The starting design is a helical minibinder of 94 residues, set against an AraC effector-binding domain-containing protein from Chloroflexota.

Target: MSNLQVRIETLPKMRMISAYGFGAAPEEIAMKKMAAFMEEKGLLEGYGTTYPHYGFNNPSPSAGSPNYGYEIWVAVPAGVQPCGDLKEVQFGGGLYAVTRFENLEAIGSVWQALVQWREASPYQAAHHQWLERLFNPLEPDLSKSVFELYLPIRE

Starting binder: SLEELLERFVEIFARGDLEELERVLEENREEIIENLPEIRRAMARFYAHYLQAILRGEVGAEVDPEELEELYRFFREVMDEYEENKEEYEEELR

The predicted pose of the binder on its target:
């Protein structure tokens, strides 16, 4: 908790393109679909920065089951339409506590630290979507992945 | 297979069985080294998202966050060891 750098941010309502994966490695399934889509639309340059990449589990893993779901949302230019089994979704926005870190293998401990930060803060838990933002989705070295975690809060 | 191995790890994490984790890691060292980036990525994601489900109250887990963290820390230590020695192992396989 003491070394965590947390900022407060309101995300706006956003139109997103959504890709979904289900299985033992659902993030890879969803990522493959989204990367192929971004390539087909000519949007790979800027993927993760100009075109923000958010992810979340849907559904979450459960005890005794190796299978869970992961959904990826990318904000794309107006007029870009989904294809195949990708969908258009409307993200409702919301207030978030946000923290940045590197290295995919730290993501679990950073989530725990961010939740502990909220519990020690004047903010309350909220019900909107928890988000994992990834700035460099095409980076093959998992220790160099750059993330922000978005923890829903309310005043 | 890689898929079967990942399923095994997930089951072990859900039960908090550190002794079984140690056994499976040792018994499957060659396959793990051959697929090291994929295994590391998959388990980092599973751990984070399973922990998140526990923290959200979505699951009634057999393990608490401290036990899960202990398993994941041990897992990472073994992955670091295999990564550090990967060149030696690859030469032995050739």
């Amino acid at each position: 908790m003491s070394n965590l750098q947390v900022r407060i941010e309101t995300l706006p309502k956003m139109r997103m393109i959504s890709a979904y994966g289900f299985g033992a490695a659902p993030e890879e399934i969803a990522m493959k679909k989204m990367a192929a889509f971004m390539e087909e639309k000519g949007l790979l340059e800027g993927y993760g920065t100009t075109y923000p990449h958010y992810g979340f589990n849907n559904p979450s893993p459960s005890a005794g089951s190796p299978n869970y779901g992961y959904e990826i949302w990318v904000a794309v230019p107006a007029g870009v339409q989904p294809c195949g089994d990708l969908k258009e979704v409307q993200f409702g926005g919301g207030l978030y506590a946000v923290t940045r870190f590197e290295n995919l293998e730290a993501i679990g401990s950073v989530w725990q630290a961010l939740v502990q930060w909220r519990e020690a803060s004047p903010y309350q838990a909220a019900h909107h979507q928890w988000l994992e933002r990834l700035f460099n989705p095409l980076e093959p070295d998992l220790s160099k992945s750059v993330f922000e975690l978005y923890l829903p809060i309310r005043e | 297979s890689l898929e079967e191995l990942l399923e095994r790890f997930v089951e072990i994490f859900a039960r908090g069985d550190l002794e079984e984790l140690e056994r499976v890691l040792e018994e499957n060292r060659e396959e793990i080294i051959e697929n090291l980036p994929e295994i590391r990525r998959a388990m980092a994601r599973f751990y984070a998202h399973y922990l998140q489900a526990i923290l959200r109250g979505e699951v009634g887990a057999e393990v608490d966050p401290e036990e899960l963290e202990e398993l994941y820390r041990f897992f990472r230590e073994v992955m670091d060891e295999y990564e550090e020695n990967k060149e030696e192992y690859e030469e032995e396989l050739r």

Binder helix 2 forms most of the interface, running from the target's acidic E28 and E105, past L104, I107 and G108, to W130. Helix 1 rests on the target loop spanning S60 to P66, and helix 3 reaches target E105. Every structure and outcome here is a computed prediction, untested by experiment. All mutations are in the binder, and each trial is compared with the working design, the best so far.

Q: Binder R40 forms a salt bridge with target E105, and A48 sits against target I107. Is the R40→H, A48→P variant predicted to bind more strongly?

A: No, more weakly. H40 still hydrogen-bonds to E105 and P48 still meets I107, but binder Y47 and L51 leave target G108. Proline may distort helix 2, and histidine offers little charge.

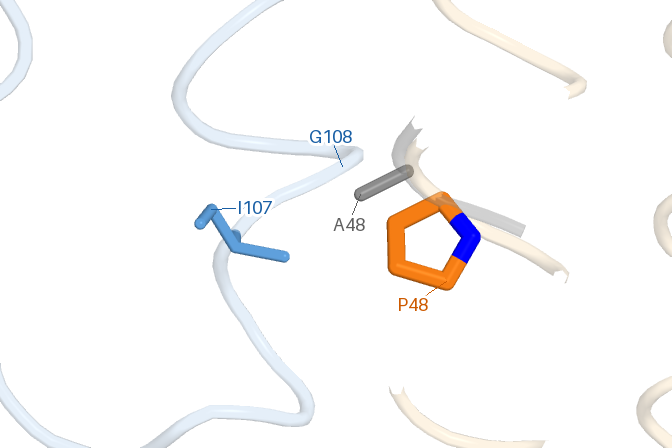
A48→P beside target I107 and G108, with the old side chain gray, the new one orange and target residues blue. Throughout, dashed lines are the polar contacts of just the one model drawn; only those that persist from model to model count as bonds in the text.

Q: Binder R45 lies on target E27 and L104, Y50 on P61 through A63, and L51 on G108, while A53 grazes S60 and P61. Up, down or flat: predicted binding after R45→Q, Y50→F, L51→F and A53→Y?

A: Down. Q45 adds a hydrogen bond to target E28, but F50 loses A63, and neither F51 nor Y53 finds a steady partner. The larger rings may fit poorly.

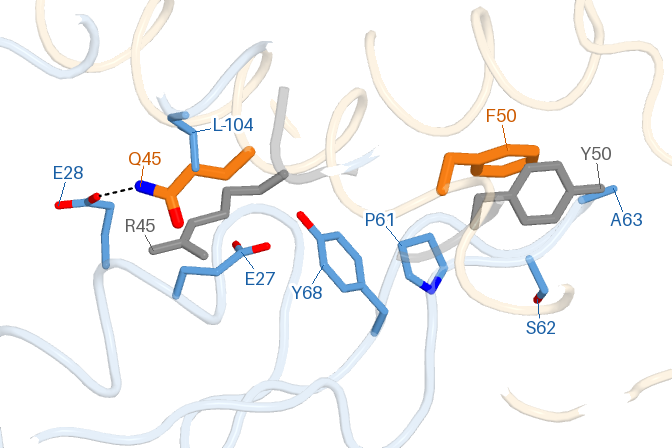
R45→Q and Y50→F near target E27, E28, P61 and S62.

Q: Binder F46 and Y50 share target P61, while R40 and R76 both pair with target E105. With R40→L, F46→M, Y50→V and R76→Y, would modelled binding get stronger?

A: No, it would weaken sharply. Both salt bridges go, M46 only brushes target Y68, and V50 hardly reaches P61. Proline stacks well against aromatic rings, so losing them plausibly adds to the damage.

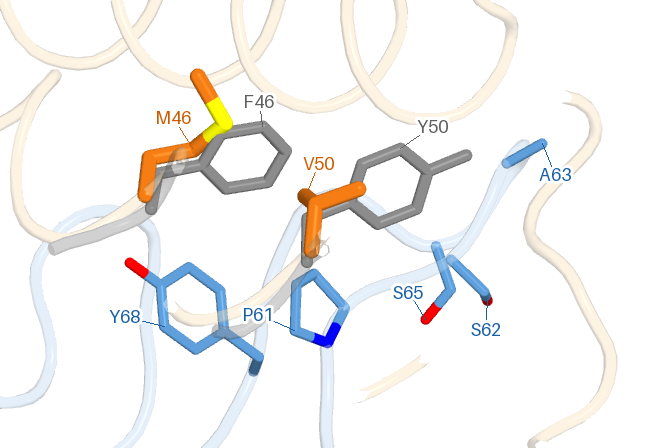
Y50→V and F46→M near target P61 and Y68.

Q: On helix 2, binder P37 skims target L142 and E38 has no steady contact. True or false: P37→R with E38→R strengthens predicted binding.

A: True, it improves, and both mutations join the working design. R38 forms a salt bridge with target E28, while R37 still only skims L142. Replacing a negative charge with a positive one near this glutamate is the likeliest explanation.

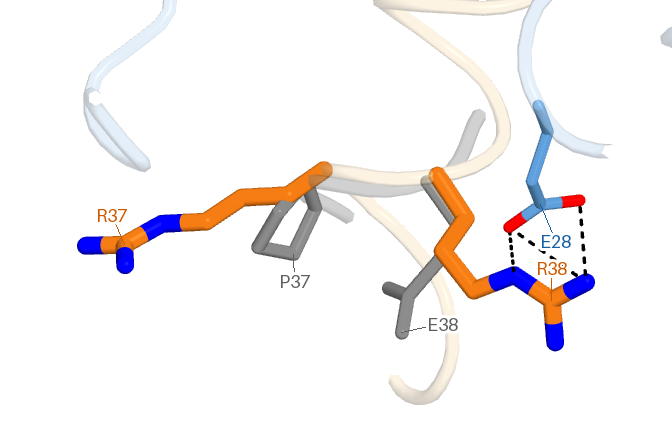
P37→R and E38→R with target E28.

Q: Binder R41 covers target L104 and L142 and hydrogen-bonds to the P140 backbone, while Q52 rests on target W130. Would R41→L with Q52→R compromise the predicted hold?

A: Yes, severely. R52 gains target N57 and W111, but L41 keeps only L142, and binder R38 loses its salt bridge. Leucine lacks arginine's reach and polar tip, which may outweigh the gains.

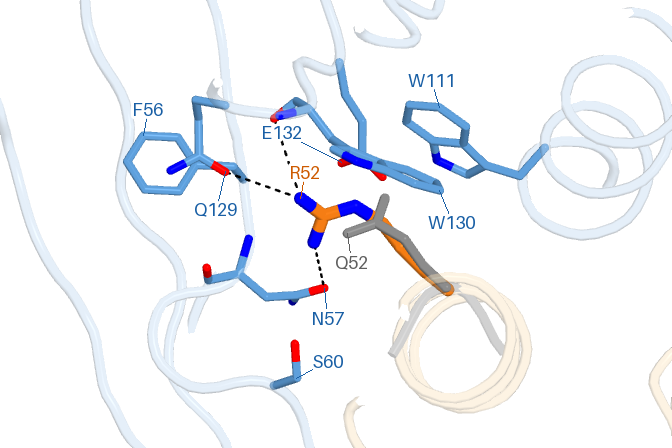
Q52→R among target N57, W111 and W130.

Q: Binder A48 and L51 sit on target I107 and G108, A53 grazes S60 and P61, and E69 grazes Q112. After A48→M, L51→Y, A53→H and E69→T, is the binder expected to bind more or less avidly?

A: Far less avidly. No reliable bound arrangement emerges, so there are no new contacts to read. Enlarging several residues on one face of helix 2 may leave it too little room.

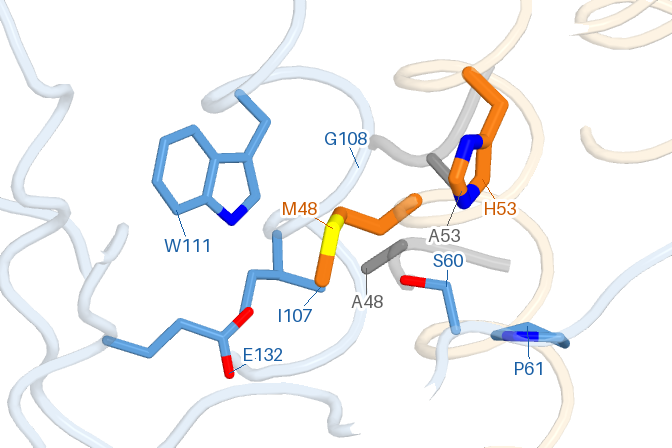
A48→M and A53→H near target S60, P61, I107 and G108.

Q: Binder R38 and R40 pair with target E28 and E105, F46 meets P61 and Y68, and Y47 meets G108. Is the R38→H, R40→L, F46→L, Y47→F variant a stronger predicted binder?

A: No, a weaker one. H38 hydrogen-bonds to E28 and F47 keeps G108, but both salt bridges vanish and L46 leaves P61. Lost charge pairing and lost ring packing could each contribute.

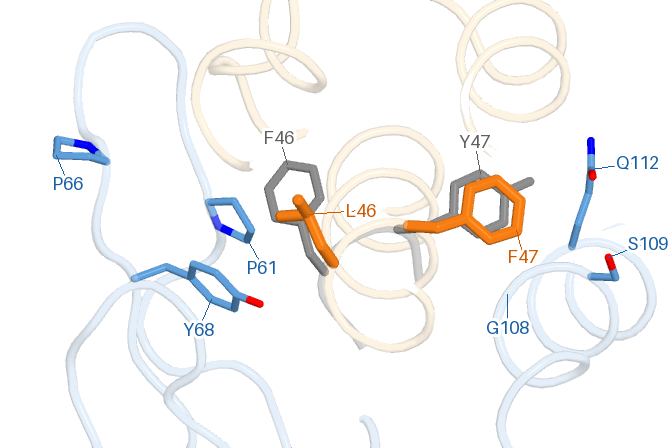
F46→L and Y47→F near target P61, Y68 and G108.

Q: Binder A14 touches target A63, and R76 makes a salt bridge to target E105. Does predicted binding go up, go down or stay flat after A14→P and R76→T?

A: It stays flat, and the working design stands. P14 keeps A63, while T76 all but lets go of E105. That bridge seems dispensable, perhaps because binder R40 still pairs with E105 and binder Y72 now leans on it.

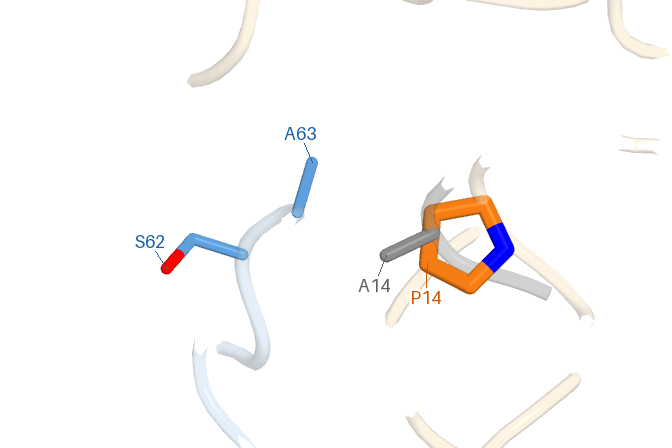
A14→P beside target S62 and A63.

Q: Binder L6 brushes target A24 and A25, and E58, in the loop after helix 2, hydrogen-bonds to target S60. If the binder carried L6→I and E58→M, would computed binding strengthen?

A: No, it would weaken. I6 settles on A24, but M58 loses the hydrogen bond and binder L51 slips off target G108. The bond to S60 may help hold this end of helix 2 in place.

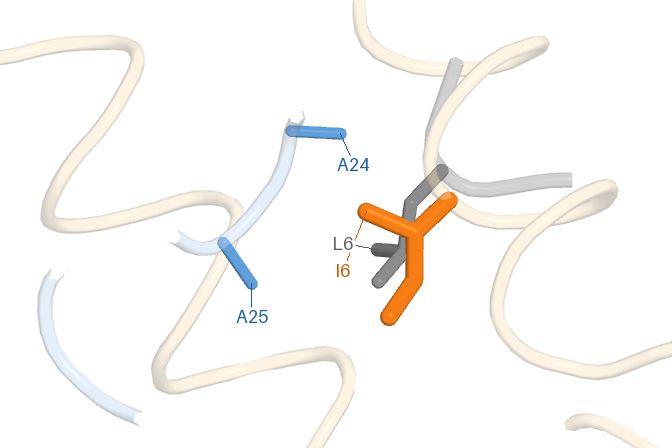
L6→I beside target A24 and A25.

Q: On helix 1, binder L6 only skims target A24 and A25, and E11 only skims P66. True or false: L6→Y with E11→L strengthens modelled binding.

A: True, and both are carried forward. Y6 lies against target A25 and hydrogen-bonds to E28, while L11 rests on P66. These small nonpolar target residues probably favor a fuller hydrophobic cover, though the two mutations' shares cannot be separated.

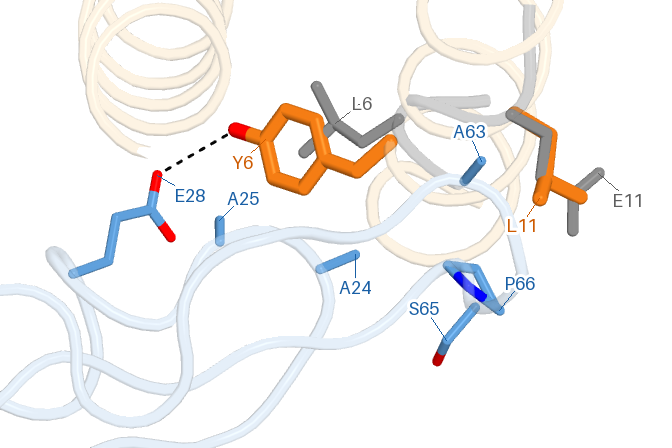
L6→Y and E11→L near target A25, E28 and P66.

Q: Binder A14 meets target A63, R40 pairs with E105, Y50 lies on P61 and S62, and R56 on W130. Would A14→V, R40→G, Y50→F and R56→D compromise the predicted hold?

A: Yes, badly. The binder has no dependable placement, so the cause is uncertain. Glycine and aspartate are both poor helix formers, and both replace an arginine that touched the target.

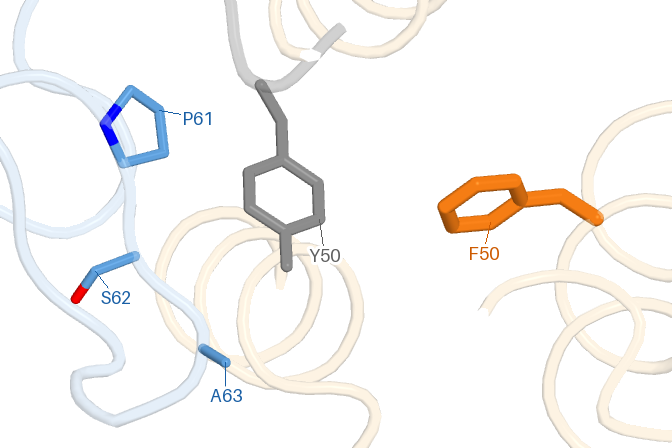
Y50→F, overlaid on the working design's pose, near target P61, S62 and A63.

Q: Binder R56 lies on target W130, and E81 on helix 3 has no steady contact. After R56→K and E81→K, is predicted binding more or less avid?

A: Apparently neither, so the working design is unchanged. K56 keeps W130, and K81 stays clear of the target. Either long, positive side chain seems able to lie along the tryptophan ring.

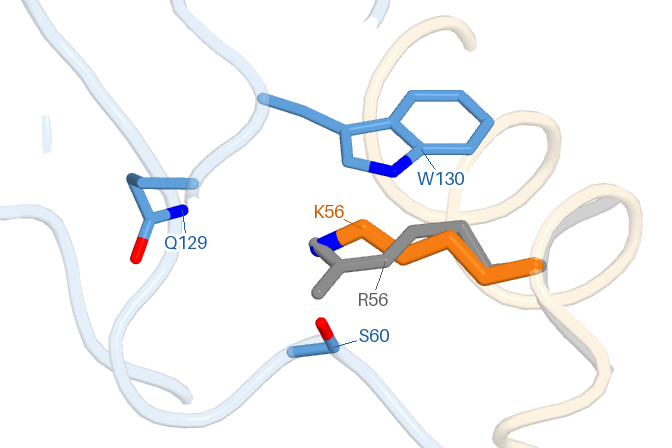
R56→K near target Q129 and W130.

Q: Binder R38 and R40 bridge to target E28 and E105, R41 engages L104, P140 and L142, and Y47 touches G108. Is the R38→E, R40→E, R41→K, Y47→F variant predicted to be a stronger binder?

A: No, weaker. E38, E40 and F47 make no steady contact, and K41 retains only L142. Placing glutamates opposite the target's own probably trades attraction for repulsion.

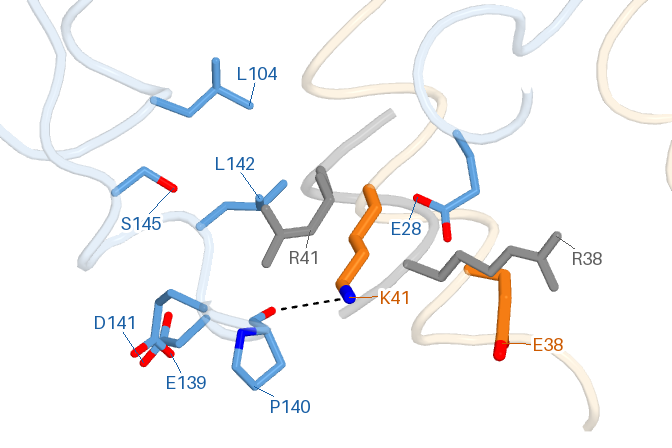
R41→K and R38→E near target E28, L104, P140 and L142.

Q: Binder Y47 covers target G108, and E58 hydrogen-bonds to target S60. Up, down or flat: modelled binding after Y47→G and E58→L?

A: Far down, with no trustworthy pose. Glycine removes the ring and may loosen helix 2, while leucine cannot supply the bond to S60. Either could be responsible.

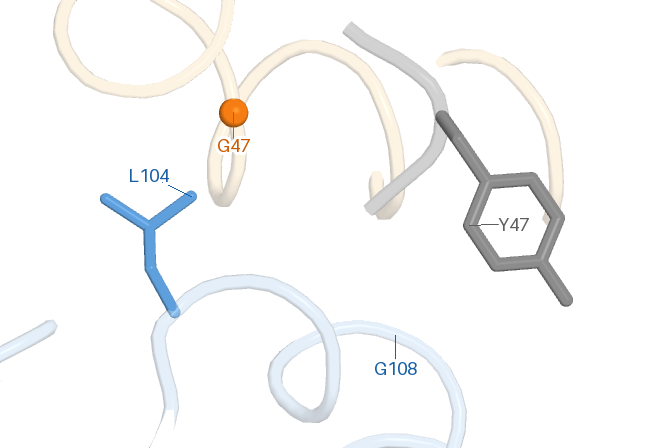
Y47→G, overlaid on the working design's pose, near target L104 and G108.

Q: Binder V10 touches target P66, A14 touches A63 and R56 touches W130, while V24 has no steady contact. With V10→I, A14→Q, V24→A and R56→K, would predicted binding get stronger?

A: Yes, and all four enter the working design. Q14 hydrogen-bonds to the backbone of target S62, G64 and S65, and I10 spans A24 and P66. K56 keeps W130, and binder A24 remains out of contact. The gain probably comes from helix 1, where glutamine's amide suits the loop's exposed backbone.

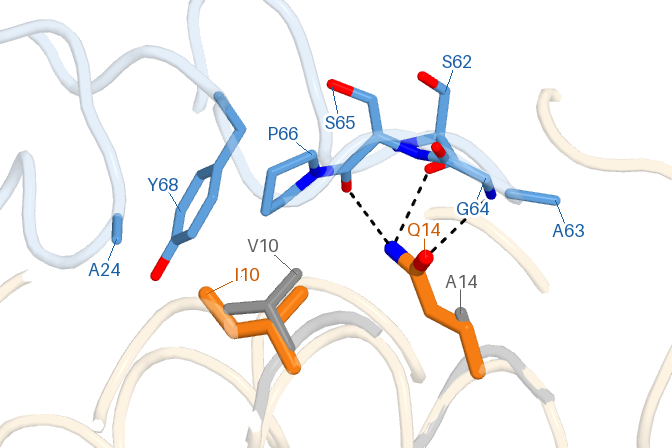
A14→Q and V10→I beside target A24 and the loop from S62 to P66.

Q: Binder L51 lies on target G108, Q52 engages N57, W111 and W130, E58 bonds to S60, and P65 grazes Q112. True or false: L51→R, Q52→E, E58→Y and P65→E strengthen computed binding.

A: False; it gets much weaker, and the binder shifts. R51 and E65 find no steady partner, E52 loses N57 and W130, and Y58 gives up S60. New charges may be unwelcome along this largely nonpolar stretch.

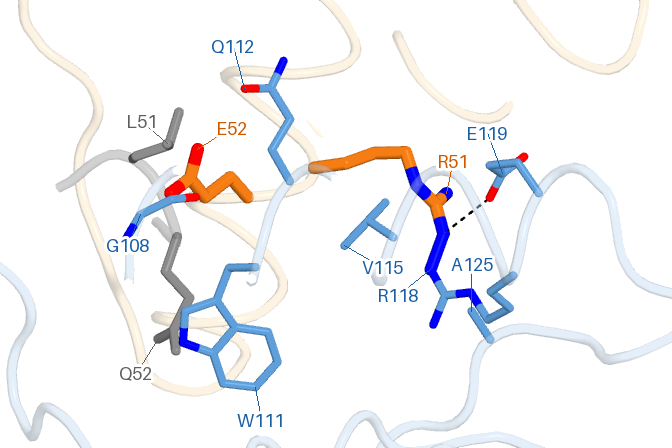
Q52→E and L51→R near target G108, W111 and Q112.

Q: Binder Y6 covers target A24 and A25, and A44 touches target E105. Would Y6→I with A44→M compromise the predicted hold?

A: Yes. M44 reaches target L104 and L142 as well as E105, but I6 loses A25, and binder R38 and R40 lose their salt bridges. Methionine may prop helix 2 away from the target, so extra local packing can come at a price.

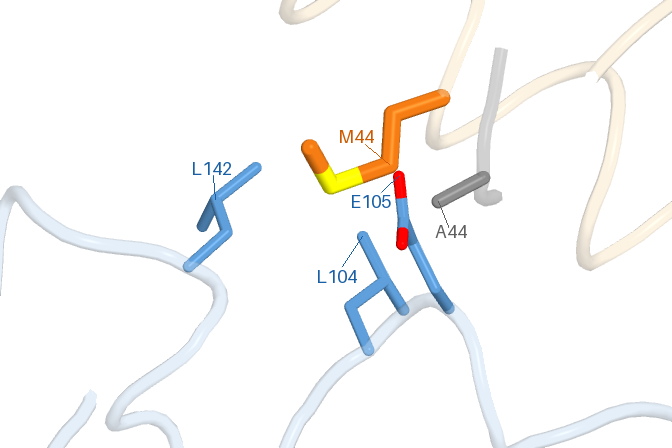
A44→M among target L104, E105 and L142.

Q: Binder E3 skims target A24, Y47 touches G108 and L55 touches Q112, while R45 contacts E27, Y70, L104 and I107 and bridges to E132. After E3→V, R45→E, Y47→F and L55→S, is predicted binding more or less avid?

A: Neither, it seems, and none is kept. V3 still skims A24 and S55 keeps Q112, but F47 leaves G108 and E45 sits near the like-charged target E27. New hydrogen bonds from binder R41, F46 and Y72 may compensate, though the contacts do not fully explain this tolerance.

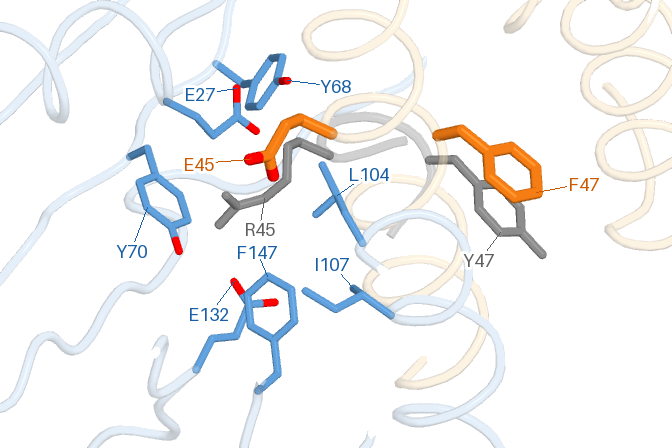
R45→E and Y47→F near target E27, L104, I107 and E132.

The best design overall carries L6→Y, V10→I, E11→L, A14→Q, V24→A, P37→R, E38→R and R56→K. It is predicted to bind far better than the start, with a confidently modelled interface.

Final binder: SLEELYERFILIFQRGDLEELERALEENREEIIENLRRIRRAMARFYAHYLQAILKGEVGAEVDPEELEELYRFFREVMDEYEENKEEYEEELR

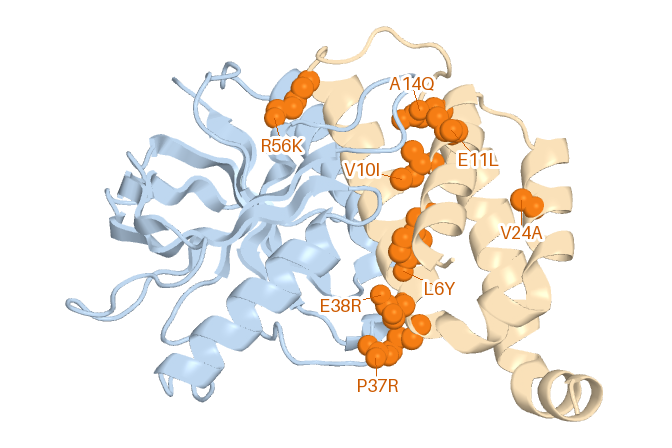
The final complex, with the target pale blue, the binder pale orange and side chains that differ from the start as orange spheres.

Because mutations come in groups, advice on any single position is an inference. On binder helix 2, the predictions favor arginines at 38 and 40 facing target E28 and E105, and another at 41 reaching L104, L142 and the P140 backbone. They favor small residues at 44 and 48, aromatic rings at 46 and 50 over target P61, and a ring at 47 with leucine at 51 near G108. Binder H49, never varied, bonds to target E27, N57 and E132. Further along, glutamine at 52 and lysine or arginine at 56 suit target W130, and glutamate at 58 suits S60.

On helix 1, the predictions favor tyrosine at 6 and aliphatic residues at 10 and 11 to cover target A24, A25 and P66, with glutamine at 14 bonding to the loop backbone. Binder positions 45 and 76 appear more forgiving. The changes to avoid are acids at 38 and 40, glycine or proline in the middle of helix 2, extra bulk at 44, 48, 51 or 53, and loss of the hydrogen bond to target S60.